# Reading a nanobody's grip on a YceI family protein, swap by swap

The surface at stake is a patch of strands and loops on a YceI family protein from Cryomorphaceae. It mixes greasy side chains with lysines, a glutamate and exposed backbone. What does a nanobody need in order to hold it? Structures and rankings alike are computed here; no binding has been measured.

Target sequence: MKTILTTITAALIAVSTFAGNGDTEKTTHTVNTEKSTIFWTGKKVTGMHTGTLMLKDGTVTVKDGIPVEAMMTMNMTTIEVTDIQDAEMNGKLKGHLHSPDFFSTEENPEGVFKSTSFTPIEGAKDRMPNYTVKGMLTLKGITHEVEFPAFVAVRDNGIVANGKITIDRSKWDIKYGSSSFFEGLGDKVIYDDIDMNFVLSTK

Starting nanobody: QVQLQESGGGLVQAGGSLRLSCAASGSISSFNVVGWYRQAPGKQRELVAVIMDGGTIYADSVKGRFTISRDNAKNTVYLQMDSLRPEDTAVYYCNAFNRRDPGNGYWGQGTQVTVSS

Predicted starting complex, target first:
Amino acid sequence: MKTILTTITAALIAVSTFAGNGDTEKTTHTVNTEKSTIFWTGKKVTGMHTGTLMLKDGTVTVKDGIPVEAMMTMNMTTIEVTDIQDAEMNGKLKGHLHSPDFFSTEENPEGVFKSTSFTPIEGAKDRMPNYTVKGMLTLKGITHEVEFPAFVAVRDNGIVANGKITIDRSKWDIKYGSSSFFEGLGDKVIYDDIDMNFVLSTK
Amino acid sequence: QVQLQESGGGLVQAGGSLRLSCAASGSISSFNVVGWYRQAPGKQRELVAVIMDGGTIYADSVKGRFTISRDNAKNTVYLQMDSLRPEDTAVYYCNAFNRRDPGNGYWGQGTQVTVSS
């Protein structure tokens, strides 16, 4: 008398649908536009001016705590002047920066930055630049590569970064007061370099 | 009307330290961007440091030597300046604004910092 017990174990296979592009170890962080600001500086023979520019949106993607991608949309309509207290003079410079002489922000309301590489800086001190960042910057519909040192910290509660990007505005066809396009300007020259110091935080 | 008052400037030997203070007559916490600028004789005003909710910015020439901080309870922003150099000699100005209305910010009158060799 032999009883054969066949135990059928039904394995419940949970089918998980992954909504992704094939990168399971990457984490994408959304920029917090309220905690992120670009401080621009422009210089001329007779002086300099400073102001602000805000982000519309952006992302920073990390893999194993290492930044691998950053994408930023700048709201060019938010260009403001901060160093001129006289309202009439402030308004004149602000209006000029928005005009076709400079950024033409009505026709070109967005600037775009898309990173191409993050290269670690060997021996970086604490809170000093730790990456050389390369990427493509589009202003006025014109795209050029930029390269800059940045501090990037990947923390438990998000990513913080700061750095300085220096651009040659003549590469983006921003000609007003430029000795790269005009002669005989004398002390009316506005230098082609624009410095952009940024503070960036993610959600 | 808000007024900003800088203090803590003076004469110091190279390698020394100073701490600048920027006190507001109103609440400085109503301004979410506060910074220090400086102007050396014969030069243009330049950014030194900025503090805002998202972090800080330092000019390359001062990174690792200067520290900006804010104390909302004391309604004050500080600039700790260490390892001072003769090229840090300037009038230092405090600036405060709301990032949503940056054209309507406030400036202090400045405080002189002189670094002797």
């Amino acid at each position: 008398m032999k009883t054969i017990l066949t135990t059928i174990t039904a394995a419940l296979i949970a089918v998980s649908t992954f909504a992704g592009n094939g990168d399971t170890e990457k984490t994408t962080h959304t920029v917090n536009t309220e905690k992120s600001t670009i401080f621009w500086t422009g210089k001329k023979v007779t002086g300099m001016h400073t102001g602000t520019l805000m982000l519309k949106d952006g992302t920073v993607t990390v893999k194993d705590g290492i930044p691998v991608e950053a994408m930023m949309t700048m709201n060019m309509t938010t260009i403001e002047v901060t160093d001129i207290q006289d309202a009439e003079m402030n308004g004149k410079l602000k209006g000029h920066l928005h005009s076709p002489d400079f950024f033409s922000t009505e026709e070109n309301p967005e600037g775009v930055f898309k990173s191409t590489s993050f290269t670690p800086i060997e021996g970086a001190k604490d809170r000093m630049p730790n990456y050389t960042v390369k990427g493509m910057l589009t202003l006025k519909g014109i795209t050029h590569e930029v390269e800059f040192p940045a501090f990037v910290a990947v923390r438990d509660n998000g990513i913080v970064a700061n750095g300085k990007i220096t651009i040659d505005r003549s590469k983006w066809d921003i000609k007003y007061g430029s000795s790269s396009f005009f002669e005989g300007l004398g002390d009316k020259v506005i230098y082609d370099d624009i410095d952009m110091n940024f503070v960036l935080s993610t959600k | 009307q808000v007024q900003l008052q800088e203090s803590g400037g003076g004469l110091v030997q190279a390698g020394g330290s100073l701490r600048l203070s920027c006190a507001a007559s109103g609440s400085i916490s109503s301004f979410n961007v506060v910074g220090w600028y400086r102007q050396a004789p014969g030069k243009q005003r330049e950014l030194v440091a900025v503090i805002m909710d998202g972090g800080t910015i330092y000019a390359d020439s001062v990174k690792g030597r200067f520290t900006i901080s804010r104390d909302n309870a004391k309604n004050t922003v500080y600039l700790q300046m260490d390892s001072l150099r003769p090229e840090d000699t300037a009038v230092y100005y405090c600036n405060a604004f709301n990032r949503r209305d940056p054209g309507n910010g406030y400036w202090g009158q400045g405080t002189q910092v002189t670094v002797s060799s």

Numbers run sequentially along each chain, not by an antibody scheme. In the starting model, the binder's CDR2 lies over the target's Phe39 and Val199: Met52 and Ile57 pack there, and the backbone of Gly54 hydrogen-bonds to the target's Ser201. In CDR3, Arg99 and Arg100 form salt bridges with the target's Glu34, while Phe97 packs on its Thr52 and Thr82. This design is the first incumbent, and each trial is judged against the incumbent of the moment.

## Trial 1: Thr56 to Ile and Asn95 to Tyr

Thr56, in CDR2, only grazes the target, and Asn95, in CDR3, has no steady contact. What happens if both become larger and greasier?

Prediction: affinity is far lower, and the incumbent stays. Tyr95 does find partners, packing on the target's Phe39 and Thr82 and hydrogen-bonding to Thr82, while Ile56 still only grazes Asn162. But the whole pose shifts, and binder residues Val33, Asp53 and Gly54 lose their contacts with the target's Phe39, Lys35 and Ser201. Perhaps the bulky tyrosine fits only by displacing its neighbors.

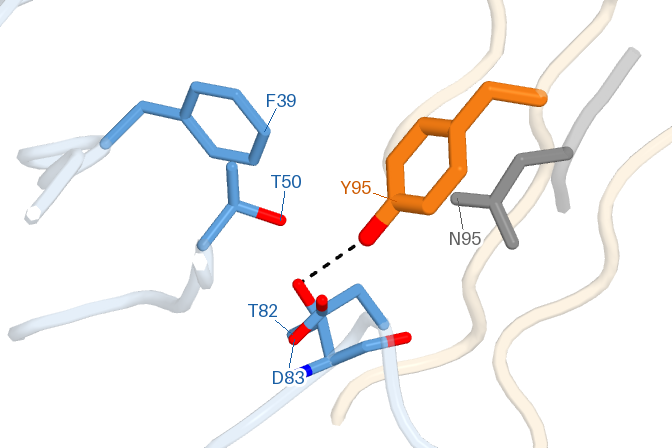
Close-up of Asn95 to Tyr near the target's Phe39, Thr50, Thr82 and Asp83, with the old side chain gray, the new one orange and target residues blue. Each close-up shows one of several predicted models, with close polar atoms joined by dashes; the discussion ignores those that don't recur across predictions.

## Trial 2: Gly54 to Ala and Tyr106 to Trp

Gly54 sits in CDR2, and Tyr106, late in CDR3, has no steady partner. Does a little more bulk at each help?

Prediction: the pair ranks lower than the incumbent, which stays. Ala54 packs on the target's Lys35, but the backbone hydrogen bond to Ser201 is gone. Trp106 packs on the target's Gln85, just as the binder's neighboring Trp107 loses that same contact. One large ring may simply be replacing another.

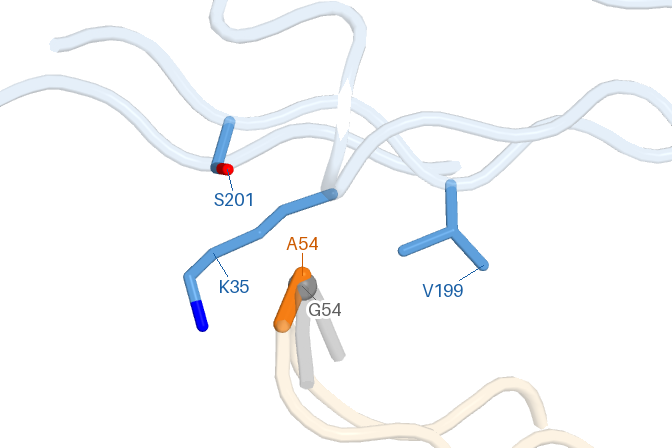
Close-up of Gly54 to Ala, with the target's Lys35, Val199 and Ser201.

## Trial 3: Met52 to Tyr and Gly54 to Glu

Met52 lies at the heart of CDR2, packed along the target from Lys35 to Phe39 and on Val199. Can an aromatic ring replace it while Gly54 gains a negative charge?

Prediction: this double swap is expected to bind far worse, so the incumbent holds. Tyr52 keeps Phe39 and Val199 but gives up the target's Lys35, Ser36 and Thr37. Glu54 loses the backbone bond to Ser201 and merely brushes Val160. A likely reason is that the rigid ring follows this surface less closely than flexible methionine.

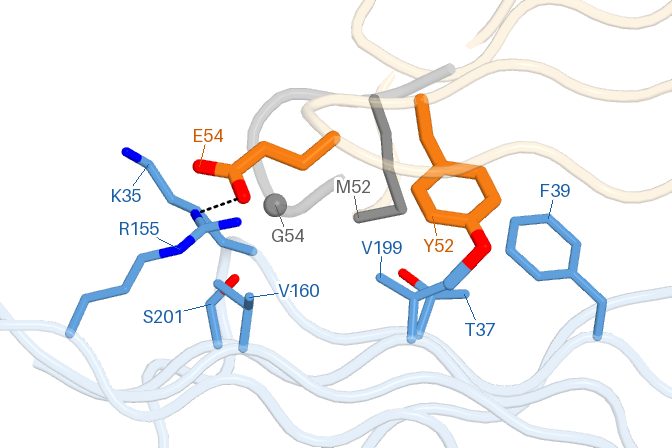
Close-up of Met52 to Tyr and Gly54 to Glu, with target residues including Lys35, Phe39, Arg155, Val199 and Ser201.

## Trial 4: Gly54 to Lys and Arg100 to Phe

Now position 54 is offered a positive charge, while Arg100 in CDR3 trades its charge for a ring. Is that a good exchange?

Prediction: the variant scores far below the incumbent, which remains. Lys54 packs on the target's Ser201 without the old backbone bond. Phe100 packs on the target's Glu34 and Met54, but its salt bridge with Glu34 is lost, and so is the one from Arg99. An uncharged ring cannot answer glutamate's charge, which may be part of the cost.

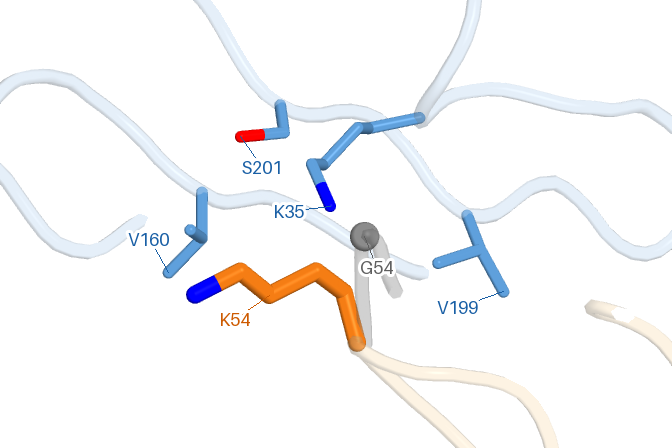
Close-up of Gly54 to Lys, with the target's Lys35, Val160, Val199 and Ser201.

## Trial 5: Asn95 to Asp and Arg99 to Tyr

Arg99 in CDR3 is the busiest residue of the loop: it hydrogen-bonds to the target's Thr37 and to the backbone of Thr33 and Ser36, packs on Met54, and pairs with Glu34. Can tyrosine do its work, with aspartate nearby at 95?

Prediction: together these swaps are predicted to diminish binding greatly; the incumbent stays. The model settles on no trustworthy pose, so new contacts cannot be read. Tyrosine lacks the positive charge that paired with Glu34, a plausible part of the loss.

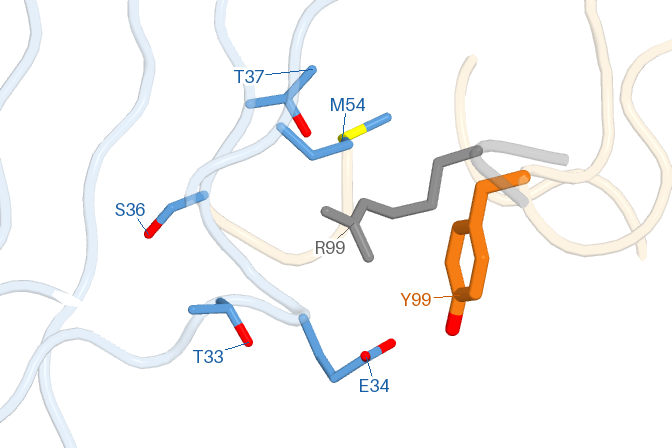
Close-up of Arg99 to Tyr, the variant laid onto the earlier design's pose, with the target's Thr33, Glu34, Ser36, Thr37 and Met54.

## Trial 6: Tyr58 to Phe and Gly103 to Ser

Tyr58, at the end of CDR2, grazes the target's Asn197; Gly103, in CDR3, grazes Glu80, Val81 and Asn90. How much do such marginal positions matter?

Prediction: affinity is essentially unchanged, and the incumbent is kept. Phe58 has no steady contact, and Ser103 still skims Glu80 and Val81. Both swaps are small and both sites sit at the margin, so there was probably little to gain or lose.

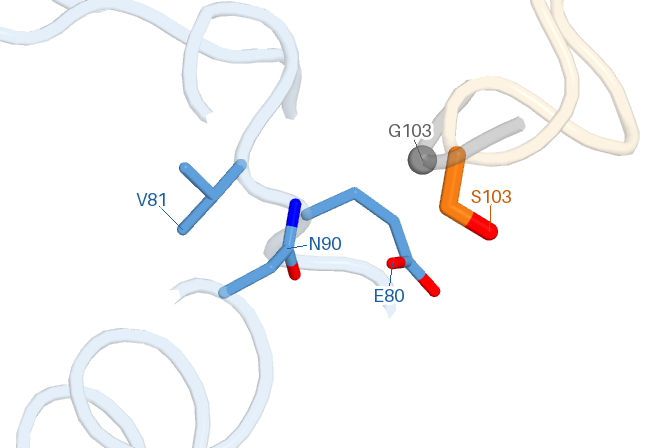
Close-up of Gly103 to Ser, with the target's Glu80, Val81 and Asn90.

## Trial 7: Met52 to Gln and Arg99 to Val

What if the CDR2 methionine turns polar while the CDR3 arginine turns greasy?

Prediction: the result ranks far lower, leaving the incumbent in place. Gln52 hydrogen-bonds to the target's Thr37 and packs on Val199, but no longer on Phe39. Val99 still packs on Glu34 and Met54, yet every hydrogen bond and the salt bridge of Arg99 vanish. Short, uncharged valine cannot replace them, which fits the drop, though the two swaps cannot be separated.

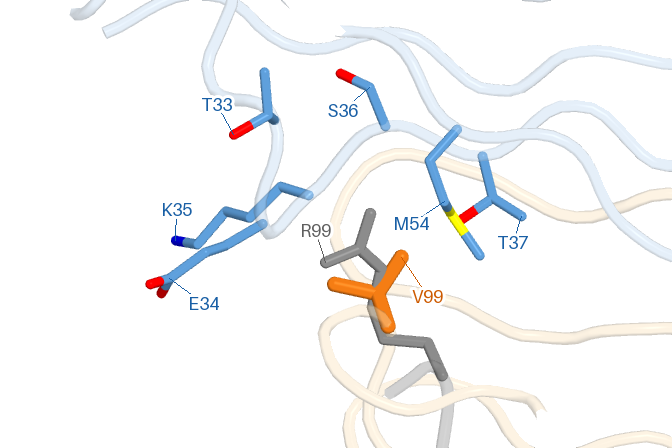
Close-up of Arg99 to Val, with target residues including Thr33, Glu34, Thr37 and Met54.

## Trial 8: Phe97 to Leu and Arg100 to Ile

Phe97, in CDR3, packs on the target's Thr52 and Thr82. Will smaller leucine serve, with isoleucine in place of Arg100?

Prediction: the variant is modelled as binding far worse, and the incumbent stands. Leu97 only skims the two threonines, and Ile100 has no steady contact where arginine had paired with the target's Glu34. Arg99 loses its salt bridge too. Leucine probably covers less surface than the flat phenylalanine ring.

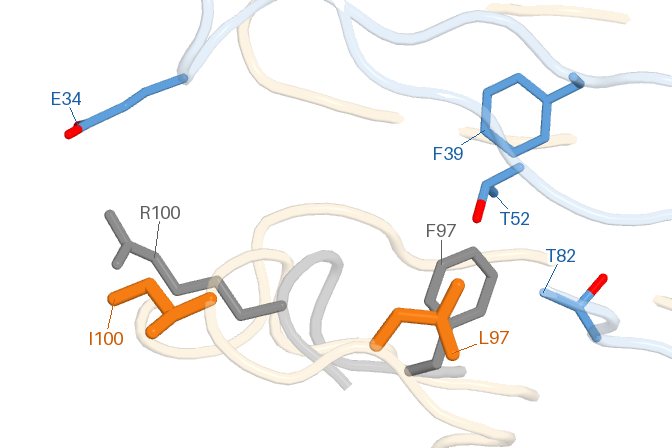
Close-up of Phe97 to Leu and Arg100 to Ile, with the target's Glu34, Phe39, Thr52 and Thr82.

## Trial 9: Met52 to Glu and Ile57 to Ser

Met52 and Ile57 together form CDR2's greasy face, over the target's Phe39 and Val199. Does that face tolerate a charge and a small polar group?

Prediction: no; affinity is much lower, and the incumbent remains. There is no reliable pose from which to read new contacts. A likely explanation is that both replacements are poor company for a greasy surface.

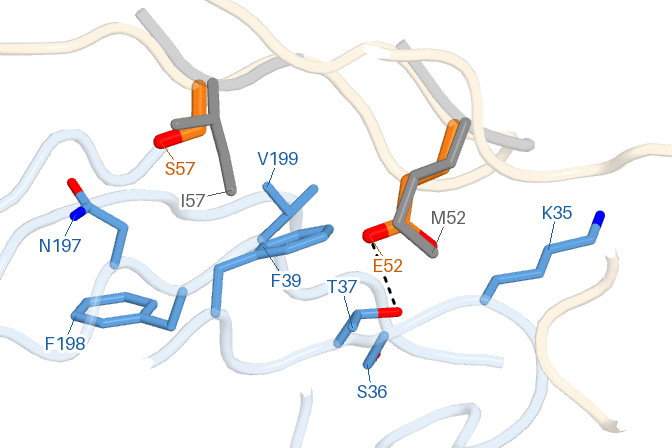
Close-up of Met52 to Glu and Ile57 to Ser, with target residues including Phe39, Asn197, Phe198 and Val199.

## Trial 10: Gly55 to Ser and Ile57 to Thr

Gly55, in CDR2, barely meets the target's Val199. What do serine here and threonine at 57 bring?

Prediction: the pair scores below the incumbent, which is retained. Ser55 makes no steady contact. Thr57 still packs on Val199 but leaves the target's Phe39, Asn197 and Phe198, and Asp60 loses its salt bridge with the target's Lys164. Threonine is smaller and more polar than isoleucine, so it may cover this patch less well.

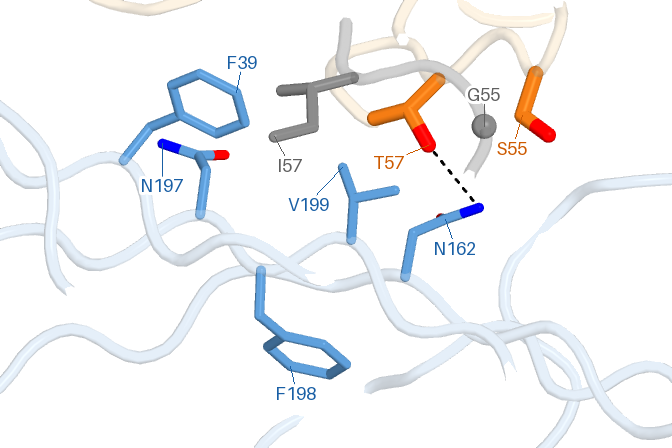
Close-up of Ile57 to Thr and Gly55 to Ser, with the target's Phe39, Asn162, Asn197, Phe198 and Val199.

## Trial 11: Gly54 to Glu and Gly55 to Phe

Glutamate returns at 54, this time with Met52 intact and a phenylalanine beside it at 55. Does the company matter?

Prediction: this pair is predicted to boost binding, and it becomes the incumbent, carrying Glu54 and Phe55 forward. Glu54 now forms salt bridges with the target's Arg127 and Arg155, while Phe55 packs on Val160, Asn162 and Val199. The cost includes Gly54's backbone bond to Ser201 and Ile57's packing on Val199. Opposite charges and added greasy cover plausibly outweigh that, though neither swap can claim the gain alone.

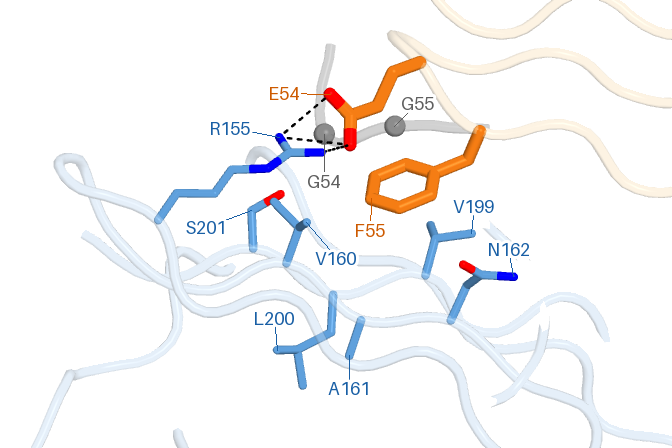
Close-up of Gly55 to Phe and Gly54 to Glu, with target residues including Arg155, Val160, Asn162, Val199 and Ser201.

## Trial 12: Val50 to Pro and Ile57 to Thr

Val50, at the start of CDR2, packs on the target's Phe39. Can proline take its place, with threonine again at 57?

Prediction: the variant ranks far below the new incumbent, which stays. Pro50 still packs on Phe39, and Thr57 exchanges Phe39 and Asn197 for Asn162 and Val199. These contacts alone do not explain so large a drop; proline's stiff backbone may disturb the loop.

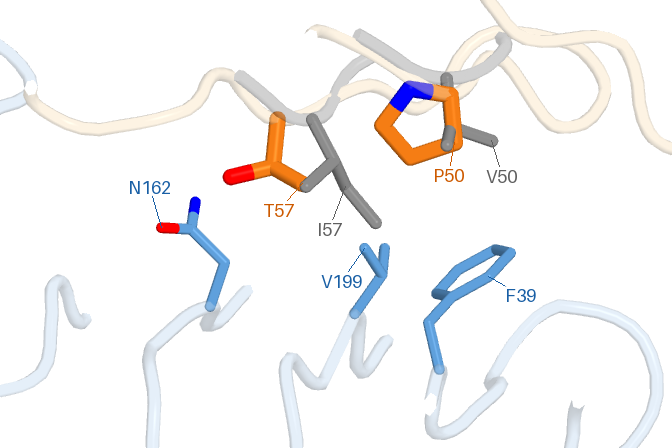
Close-up of Ile57 to Thr and Val50 to Pro, the old binder laid onto the new pose, with the target's Phe39, Asn162 and Val199.

## Trial 13: Ile57 to Gly and Arg99 to Tyr

In the incumbent, Ile57 packs on the target's Phe39 and Asn197, and Arg99 holds Met54 and Glu34, including Glu34's backbone. What if one loses its side chain and the other becomes tyrosine?

Prediction: the double swap is expected to bind far worse, so nothing is carried forward. Again no dependable pose emerges. Glycine has no side chain to lay against Phe39, which probably contributes.

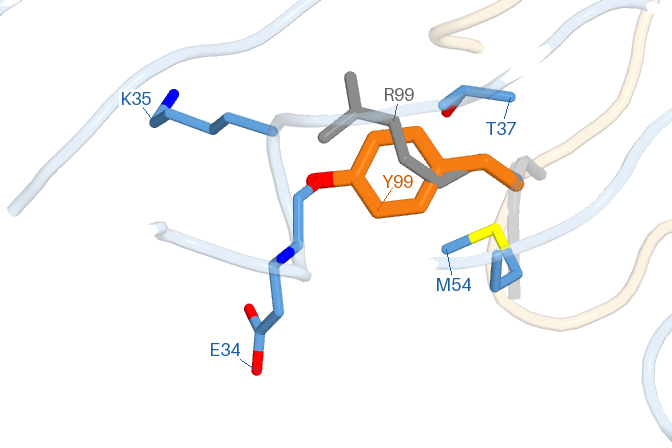
Close-up of Arg99 to Tyr, the variant laid onto the earlier design's pose, with the target's Glu34, Lys35, Thr37 and Met54.

## Trial 14: Phe55 to Tyr and Ile57 to Met

Here both swaps are gentle: ring for ring at 55, greasy for greasy at 57. Does either nuance show?

Prediction: affinity is about level, and the incumbent stays. Tyr55 keeps the target's Asn162 and Val199 and trades Val160 for Phe39; Met57 keeps both of its predecessor's partners. Glu54, however, loses both arginine salt bridges. Similar size and greasiness at 57 may help the design hold its rank.

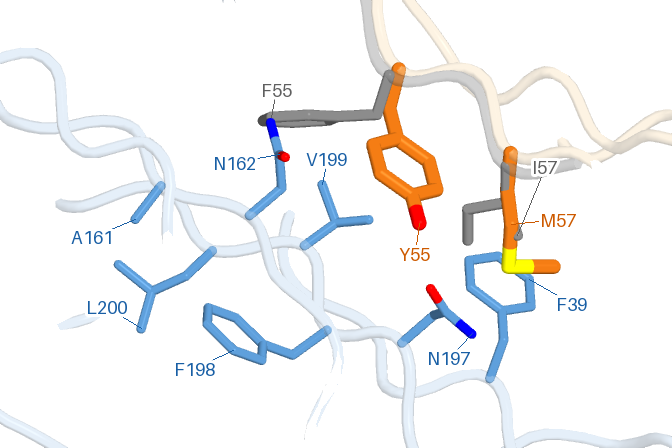
Close-up of Phe55 to Tyr and Ile57 to Met, with target residues including Phe39, Asn162, Asn197 and Val199.

## Trial 15: Phe55 to Tyr and Pro102 to Thr

Tyrosine comes back at 55, now with Ile57 kept. In CDR3, Pro102, packed on the target's Glu80, becomes threonine. What changes?

Prediction: the pair ranks higher, and Tyr55 and Thr102 join Glu54 and Phe55's former site in a new incumbent. Tyr55 packs on the target's Asn162, Gly163, Asn197 and Val199, and hydrogen-bonds to Asn197 and to Gly163's backbone. Thr102 gains a backbone hydrogen bond to Lys94. Glu54 loses Arg155 but keeps Arg127. Tyrosine's polar hydroxyl suits this mixed patch, a likely help, but the swaps were not tested apart.

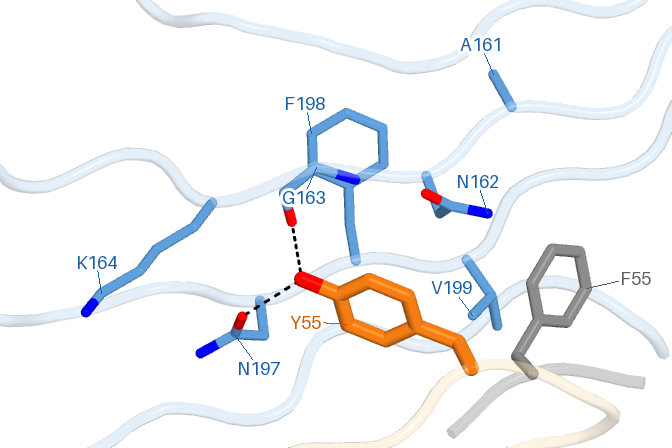
Close-up of Phe55 to Tyr, with target residues including Asn162, Gly163, Asn197 and Val199.

## The design that stands at the end

The overall best is the trial 15 design: the starting nanobody with Glu54, Tyr55 and Thr102. It is predicted to bind far better than the start.

Final nanobody: QVQLQESGGGLVQAGGSLRLSCAASGSISSFNVVGWYRQAPGKQRELVAVIMDEYTIYADSVKGRFTISRDNAKNTVYLQMDSLRPEDTAVYYCNAFNRRDTGNGYWGQGTQVTVSS

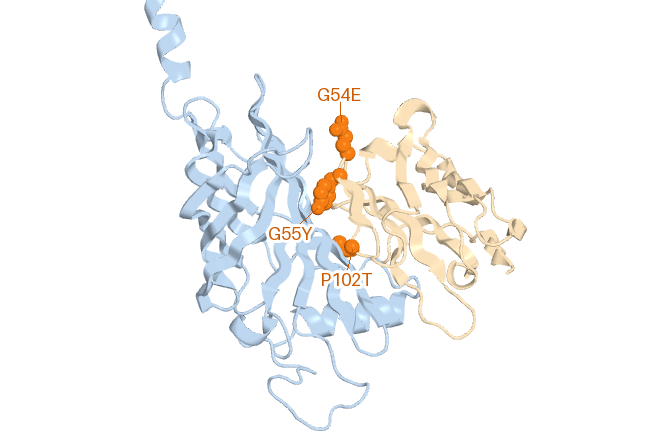
The whole final complex, target pale blue and binder pale orange, with side chains that differ from the start as orange spheres.

## What this target wants from a binder

The predictions favor a greasy CDR2 core. Keep methionine at 52: tyrosine, glutamine and glutamate all appear in far weaker pairs. At 57, keep a sizeable greasy side chain; isoleucine serves, methionine appears tolerated, and glycine, serine and threonine come only with losses. Valine at 50 is the safer choice over proline.

Beside that core, a large aromatic at 55 reaches the strand around the target's Asn162 and Val199, and tyrosine can add hydrogen bonds. Glutamate at 54 can meet the target's arginines, but it needs the right company: it fared badly beside Tyr52 and well beside an aromatic at 55.

In CDR3, keep arginine at 99, next to the target's Glu34 and Met54; tyrosine and valine there accompany large losses. Phenylalanine at 97 and arginine at 100 also look worth keeping, though leucine at 97 was tried only alongside a change at 100. Threonine at 102 is promising but unproven alone. Avoid tyrosine or aspartate at 95, with the same caution about paired swaps, and expect little from small changes at 58 and 103.